# Reading a minibinder interface on 3-dehydroquinate dehydratase

Target, 3-dehydroquinate dehydratase from Bacillota: MAEAAAAVGLWLAVVNGPNLGRLGRREPGIYGTESWEAIQARLERWWRPRGVALEFFQSNHEGRLVDYLEAAADRGCGGVALNPGALTHQSYVLADCLRALPMPVVEVHLSNIFAREDFRARSLTAPAAWGQVSGLGWLGYHLALEALWRRQRPGGEAEA

Starting minibinder, 67 residues: MLKVKTKDAEVELDPETYANLRIKAKGFSGLIEALKLVAKKDNNPVIMELADMAEADPSLRARYPKD

Predicted structure:
């Protein structure tokens, strides 16, 4: 018996910047033990039953990240969970891109928060983002997507 | 913004959007305790579930210094 449920919905992007494509394969002590593929699988398992389509993108190249984000906006992307990696502190180009996007962006950071004294003061991208989640490893993406999903739901409850 | 500060962690959360959560924690147990305190203070089941998921996650534990 085939189910013909139309995929009406929200699609969100999960985007990783430089050096985040080989998570769990390189320097696990710095980037944790969870692979990028495992993170994708965990997020798909949670969000697919909720009717949220996810697209995953990673690049070590600043320009390709910008191109992807602009193309995602053109395709109606509802929001982005973005881990900019080191571009957080270096990329005015990415920051300018984020300010121009029509969909909300939540910035995510995995592992280096406990070593940083003033993360907010050093981030070029955080002022351009709708929100920022840090210190939770892969669960940072999870919470970012929760925030985006709640924002984009028509008639959704504001309370939990 | 809700703020919780313990001897081992600081957590800030925007309880209306969930879009902002910032954590500084000295160790894993401090992180978990602070998340649960924020969840209880806000009566927030989403953040409580997150805290439980985090507590059970060996990859997250590995990101923090040993207690």
């Amino acid at each position: 018996m085939a189910e013909a449920a139309a995929a009406v919905g929200l699609w969100l992007a999960v985007v990783n910047g430089p050096n985040l494509g080989r998570l769990g394969r390189r320097e696990p002590g710095i980037y944790g033990t969870e692979s990028w593929e495992a993170i994708q699988a965990r997020l798909e398992r949670w969000w697919r039953p909720r009717g949220v389509a996810l697209e995953f993108f990673q690049s070590n190249h600043e320009g390709r990240l910008v191109d992807y984000l602009e193309a995602a906006a053109d395709r109606g992307c509802g929001g982005v969970a973005l881990n900019p990696g080191a571009l957080t502190h270096q990329s005015y180009v990415l920051a300018d891109c984020l300010r121009a996007l029509p969909m909300p962006v939540v910035e995510v950071h995995l592992s280096n928060i406990f070593a940083r004294e003033d993360f907010r003061a050093r981030s070029l991208t955080a002022p351009a983002a709708w929100g920022q989640v840090s210190g939770l490893g892969w669960l940072g993406y999870h919470l970012a997507l929760e925030a985006l999903w709640r924002r984009q739901r028509p008639g959704g409850e504001a309370e939990a | 913004m809700l703020k919780v500060k313990t001897k081992d962690a600081e957590v800030e959360l925007d309880p209306e959007t969930y879009a902002n959560l910032r954590i500084k924690a000295k160790g894993f147990s401090g992180l978990i305790e602070a998340l649960k305190l924020v969840a209880k203070k806000d009566n927030n089941p989403v953040i409580m579930e997150l805290a439980d998921m985090a507590e059970a996650d060996p990859s997250l534990r590995a990101r923090y210094p040993k207690d």

The binder's third strand pairs with the target strand at Gln132 and Ser134. Its first two helices cover a hydrophobic patch formed by target Leu136, Leu139 and Leu143, and its third helix reaches the target loop around Gly32 and Glu34. All structures and binding changes here are computed predictions, not measurements.

Each mutant carries substitutions in the binder and is compared with the current lead, initially the starting design.

## The paired strand and hydrophobic patch

Q: Does L21F/A34G make the binder–target association less stable?

A: No, it is predicted to become more stable. Binder Phe21 keeps leucine's backbone hydrogen bonds to target Gln132 and Ser134 and its packing against Val133, Leu136 and Leu143. The ring may fill this patch better, but Gly34, though it has no steady target contact, could also contribute. Both substitutions carry forward.

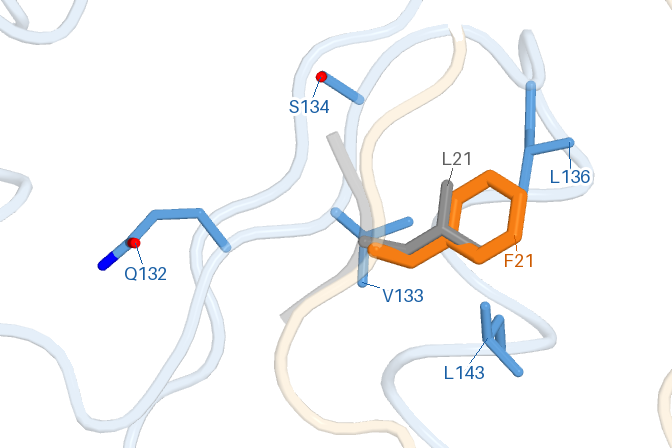
L21F, with the old side chain gray, the new one orange, and target Gln132, Val133, Ser134, Leu136 and Leu143 blue. These views use one predicted model apiece and draw its polar contacts as dashes; only those that persist from model to model count as bonds in the text.

Q: Would L31F/A54V be expected to raise or lower binding?

A: Lower it sharply, most likely. Binder Leu31 only grazes target Gly135 and Leu136, as Ala54 does target Leu139. The mutant cannot be placed reliably; perhaps the larger side chains crowd the binder's own core.

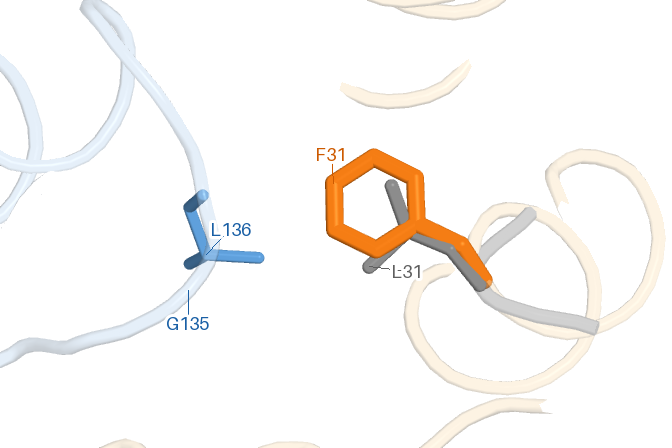
L31F beside target Gly135 and Leu136.

Q: Is F21L/R63K a gain, a loss or neutral for binding?

A: A large predicted loss. Binder Leu21 retains target Gln132 and Leu143 but lets go of Val133, Ser134 and Leu136. Binder Lys63 trades arginine's packing on target Leu110 for a hydrogen bond to its backbone and contact with Gly137. The strand pairing looks looser, though either substitution could be responsible.

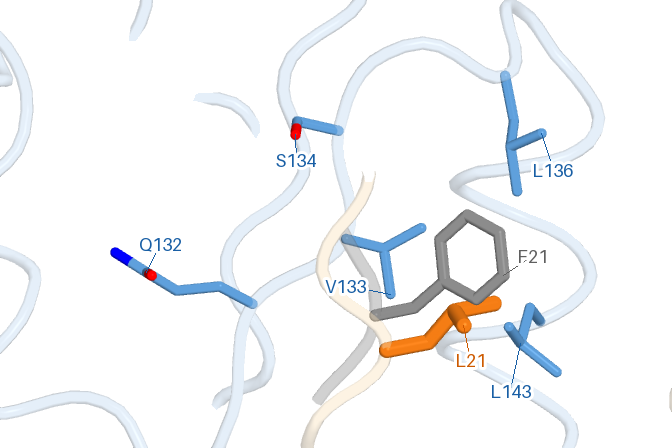
F21L with target Gln132 to Ser134, Leu136 and Leu143.

Q: Does L35Y/A62Q render the binder less effective?

A: Yes, predicted binding is far weaker, and no dependable bound arrangement emerges. Binder Leu35 rests against target Leu136, where a bulky, polar-tipped tyrosine may not fit. Binder Ala62 has no lasting contact to lose.

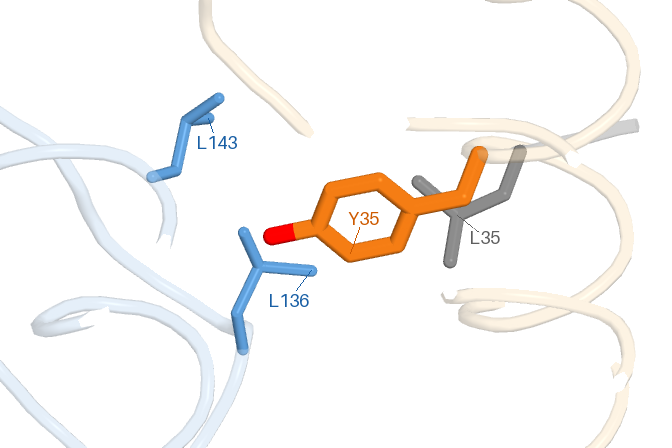
L35Y overlaid on the earlier design's pose, near target Leu136 and Leu143.

Q: Does K24I/A54L destabilize the association?

A: Yes, greatly, in the prediction. Binder Lys24 brushes target Asn112 and Phe114, and binder Ala54 brushes target Leu139; the mutant's placement is uncertain. Both mutants that enlarge position 54 fare badly, hinting at limited room, but neither changes it alone.

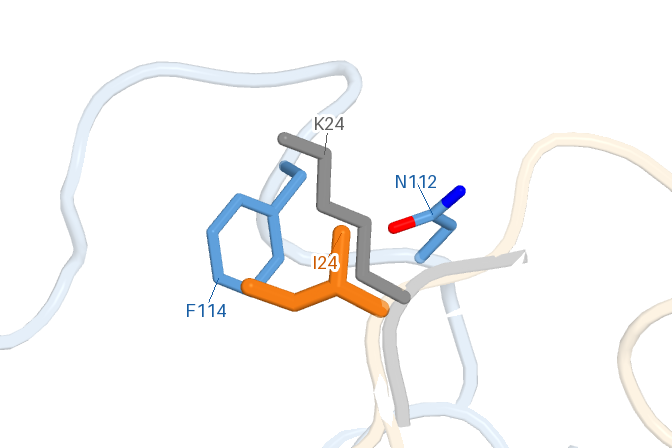
K24I overlaid on the earlier design's pose, near target Asn112 and Phe114.

Q: Should L31P/I47L raise or lower binding?

A: It is expected to lower it steeply, leaving no trustworthy pose. Binder Leu31 and Ile47 only skim the target, the latter at Leu143. Proline lacks a backbone amide hydrogen and may disrupt the first helix.

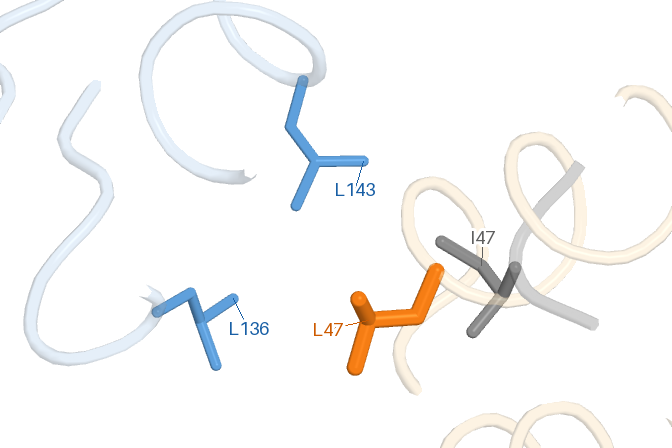
I47L beside target Leu136 and Leu143.

## The target loop and the strand's flanks

Q: Does E49F/S59V count as a gain, a loss or neutral?

A: A predicted loss. Binder Phe49 lies against target Trp46 as glutamate does, while binder Val59 keeps target Glu34 and adds Thr33. These contacts do not explain the decline.

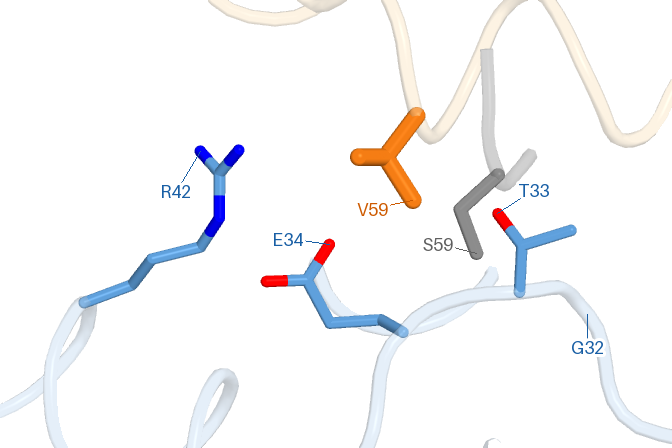
S59V with target Gly32, Thr33, Glu34 and Arg42.

Q: Does L13F/R63Q make the binder less effective?

A: No, it is predicted to bind more effectively. Where binder Arg63 leans on target Leu110, Gln63 nestles against target Gly29 through Gly32 and hydrogen-bonds to the backbones of Ile30 and Leu110. Binder Ser59 also gains hydrogen bonds to target Thr33 and Glu34. A neutral amide plausibly suits this exposed backbone, although binder Phe13, with no steady contact, could help through the fold. This mutant becomes the current lead.

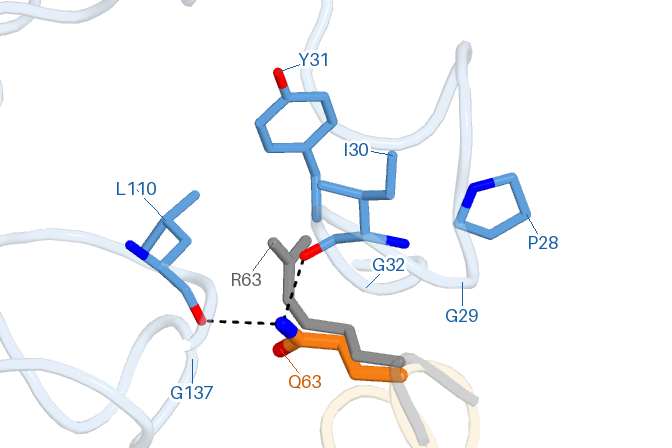
R63Q with target Pro28 to Gly32, Leu110 and Gly137.

Q: Is the association less stable with Y18D/I23S?

A: Yes, it is modelled as much less stable. Binder Asp18 forms a salt bridge with target Arg150 but gives up tyrosine's packing on Leu143 and Ala147. Binder Ser23 keeps isoleucine's contacts and adds hydrogen bonds to target Asn112 and Gly135. The polar gains apparently cannot replace the hydrophobic bulk.

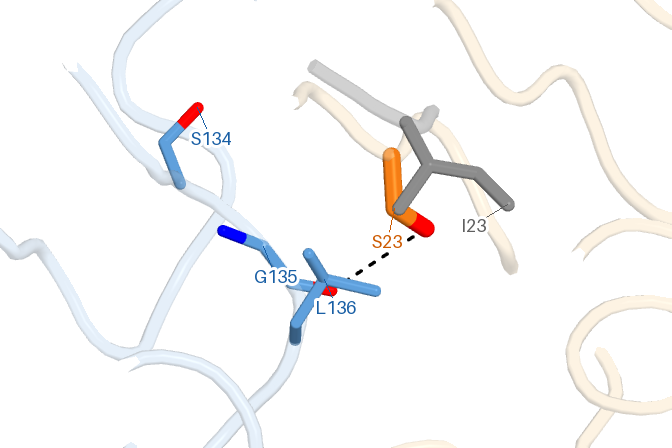
I23S beside target Ser134, Gly135 and Leu136.

Q: Would N20V/S59E be expected to strengthen or weaken binding?

A: Weaken it greatly, most likely. Binder Val20 loses asparagine's hydrogen bond to the target Gln132 backbone. Binder Glu59 exchanges serine's bonds to target Thr33 and Glu34 for a salt bridge with Arg42. Either loss could matter, and the acidic target Glu34 may repel the new glutamate.

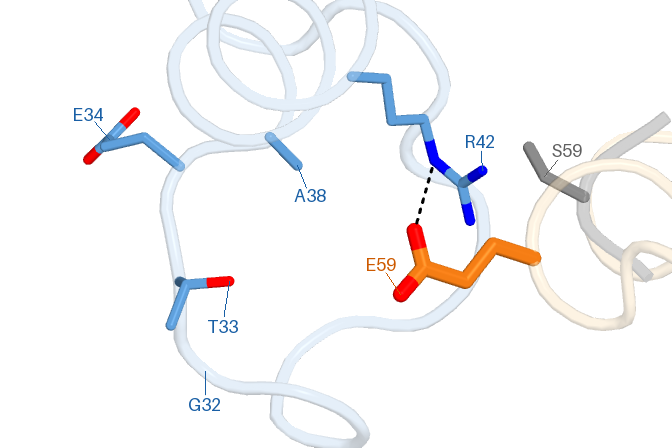
S59E with target Gly32 to Glu34, Ala38 and Arg42.

Q: Which label fits A19L/E49D: gain, loss or neutral?

A: Loss, as computed. Binder Leu19 reaches further, touching target Val106, Gly131 and Ala147, but loses alanine's backbone bond to Gln132. Binder Ile23 also loses its bond to target Ser134, suggesting a shifted strand. Meanwhile, the shorter binder Asp49 no longer reaches target Trp46.

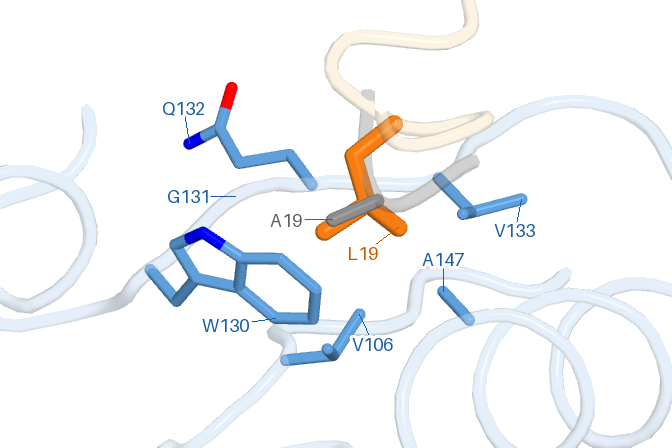
A19L with target Val106, Trp130 to Val133 and Ala147.

Q: Does Y18F/Y64Q leave the binder less effective?

A: Yes, far less by prediction, with no reliable placement. Binder Tyr18 lies across target Leu143, Ala147 and Arg150, while binder Tyr64 just touches target Gly135. Phenylalanine preserves the ring at 18, so the missing hydroxyl or a structural role for Tyr64 may matter.

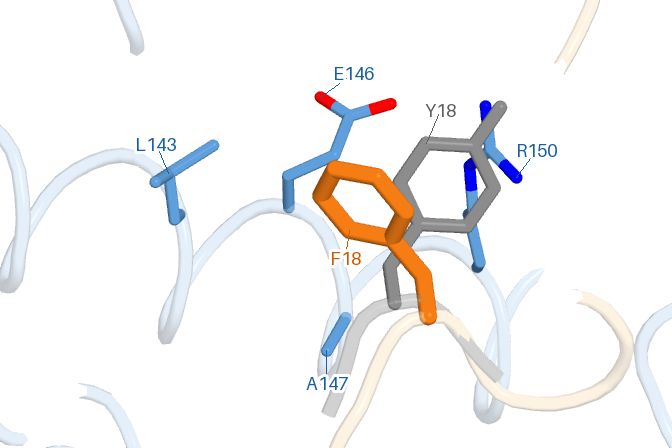
Y18F beside target Leu143, Glu146, Ala147 and Arg150.

Q: Does F21L/Q63R make the complex less stable?

A: No, predicted stability is about the same, and the current lead stays. Here binder Leu21 keeps all of phenylalanine's contacts, while Arg63 leaves the target loop but holds target Leu110. Reversing both substitutions costs little, which cautions against crediting the earlier gains to Phe21 and Gln63 alone.

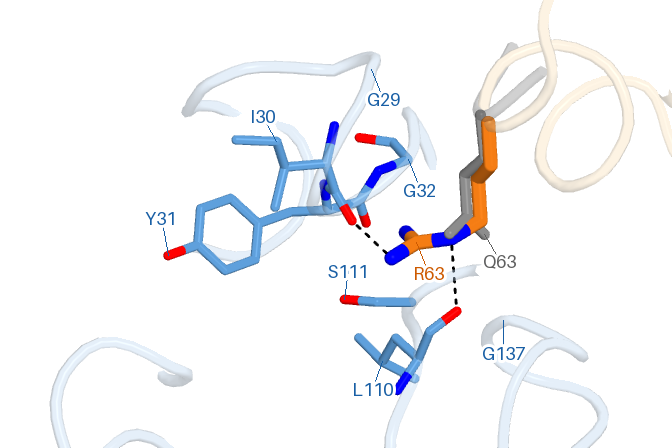
Q63R with target Gly29 to Gly32, Leu110, Ser111 and Gly137.

Q: Is Y18G/Q63K likely to raise or lower binding?

A: Lower it markedly, the prediction suggests. Binder Gly18 has no side chain to cover target Leu143, Ala147 and Arg150. Binder Lys63 still bonds to the backbones of target Ile30 and Leu110 but loses the loop packing. Both Lys63 mutants fare badly, though each also shrinks an aromatic residue.

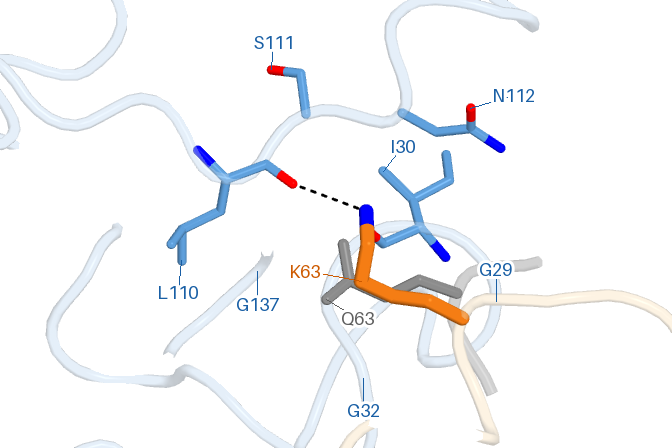
Q63K with target Gly29, Ile30, Gly32, Leu110 and Gly137.

Q: Is S59A/A62K a gain, a loss or neutral?

A: Neutral for predicted binding, and it is not carried forward. Binder Ala59 loses serine's hydrogen bonds but still touches target Glu34, and binder Lys62 scarcely meets target Thr33. Those hydrogen bonds therefore seem dispensable.

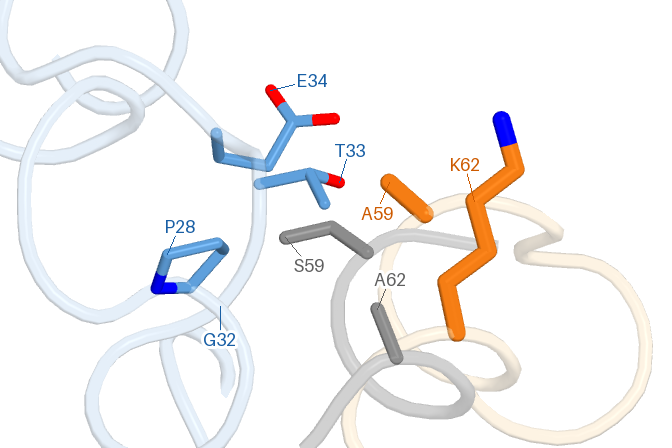
S59A/A62K with target Pro28 and Gly32 to Glu34.

Q: Does Y18Q/S59N reduce the binder's effectiveness?

A: Yes, modelled binding weakens. Binder Gln18 keeps target Arg150 but not Leu143 or Ala147, and binder Asn59 bonds to target Glu34 while losing Thr33. Since alanine seems tolerated at 59, the missing ring at 18 or the extra bulk at 59 is a likelier cause than lost hydrogen bonds.

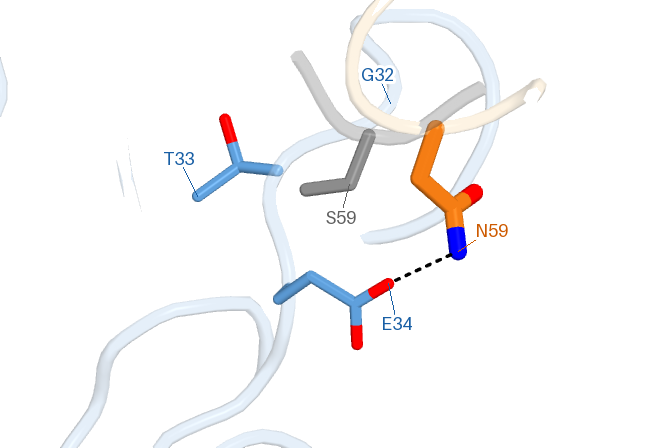
S59N beside target Gly32, Thr33 and Glu34.

## The target helix around Leu139 and Leu143

Q: Does I47V/L50I make the association less stable?

A: No, computed stability is about the same, so the current lead is kept. Binder Val47 drops a marginal contact with target Leu143, and position 50 shifts from target Leu139 to His142 and Leu143. This surface seems to accept aliphatic side chains of similar size.

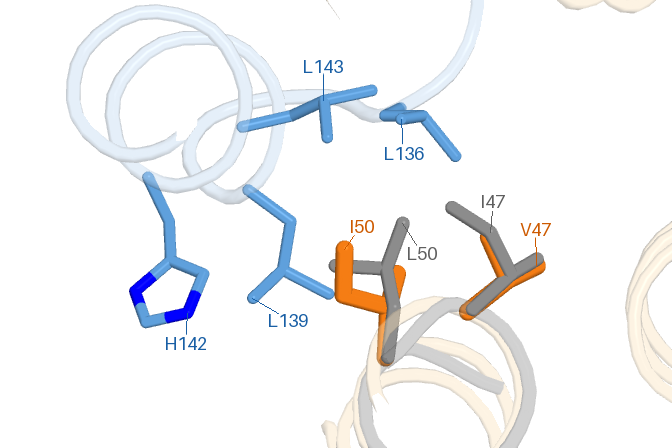
I47V/L50I with target Leu136, Leu139, His142 and Leu143.

Q: Would F21D/L50F be expected to raise or lower binding?

A: Lower it drastically, most likely; the mutant finds no convincing pose. Aspartate would put a charge where binder Phe21 meets target Val133, Leu136 and Leu143, a costly place to bury one. A ring replacing binder Leu50 may also crowd target Leu139.

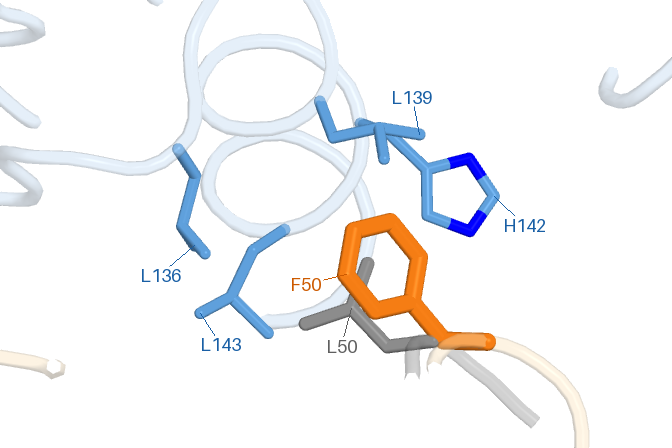
L50F overlaid on the earlier design's pose, near target Leu136, Leu139, His142 and Leu143.

## The whole interface

The best design carries L13F/L21F/A34G/R63Q. It is predicted to bind far better than the start, with a confidently modelled interface.

Final sequence: MLKVKTKDAEVEFDPETYANFRIKAKGFSGLIEGLKLVAKKDNNPVIMELADMAEADPSLRAQYPKD

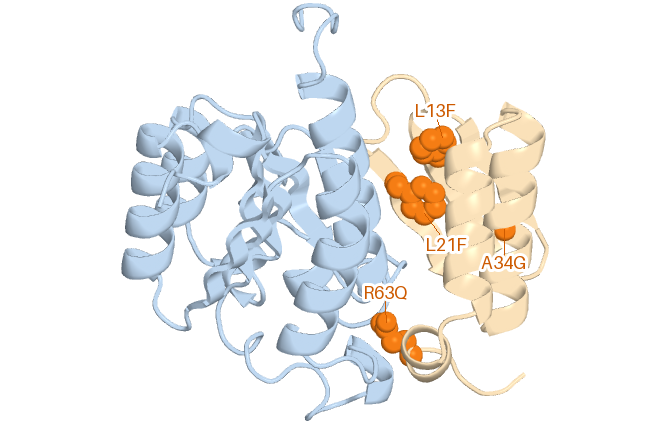
The final complex, with the target pale blue, the binder pale orange and the substituted side chains as orange spheres.

The predictions favor a binder that pairs its backbone at 19, 21 and 23 with target Gln132 and Ser134 and covers the neighboring hydrophobic patch. In the binder, that suggests tyrosine at 18, a small residue at 19, a hydrogen-bonding asparagine at 20, phenylalanine or possibly leucine at 21, and medium aliphatic side chains at 23, 35 and 50. Facing the target loop, they favor a small serine or alanine at binder position 59 and glutamine at 63, with arginine also tolerated.

They disfavor charge in the hydrophobic patch, trading existing contacts for salt bridges, proline in the first helix, lysine at 63, and extra bulk at binder positions 31, 35, 54 and 59. Because every mutant changes two residues, each preference remains an inference.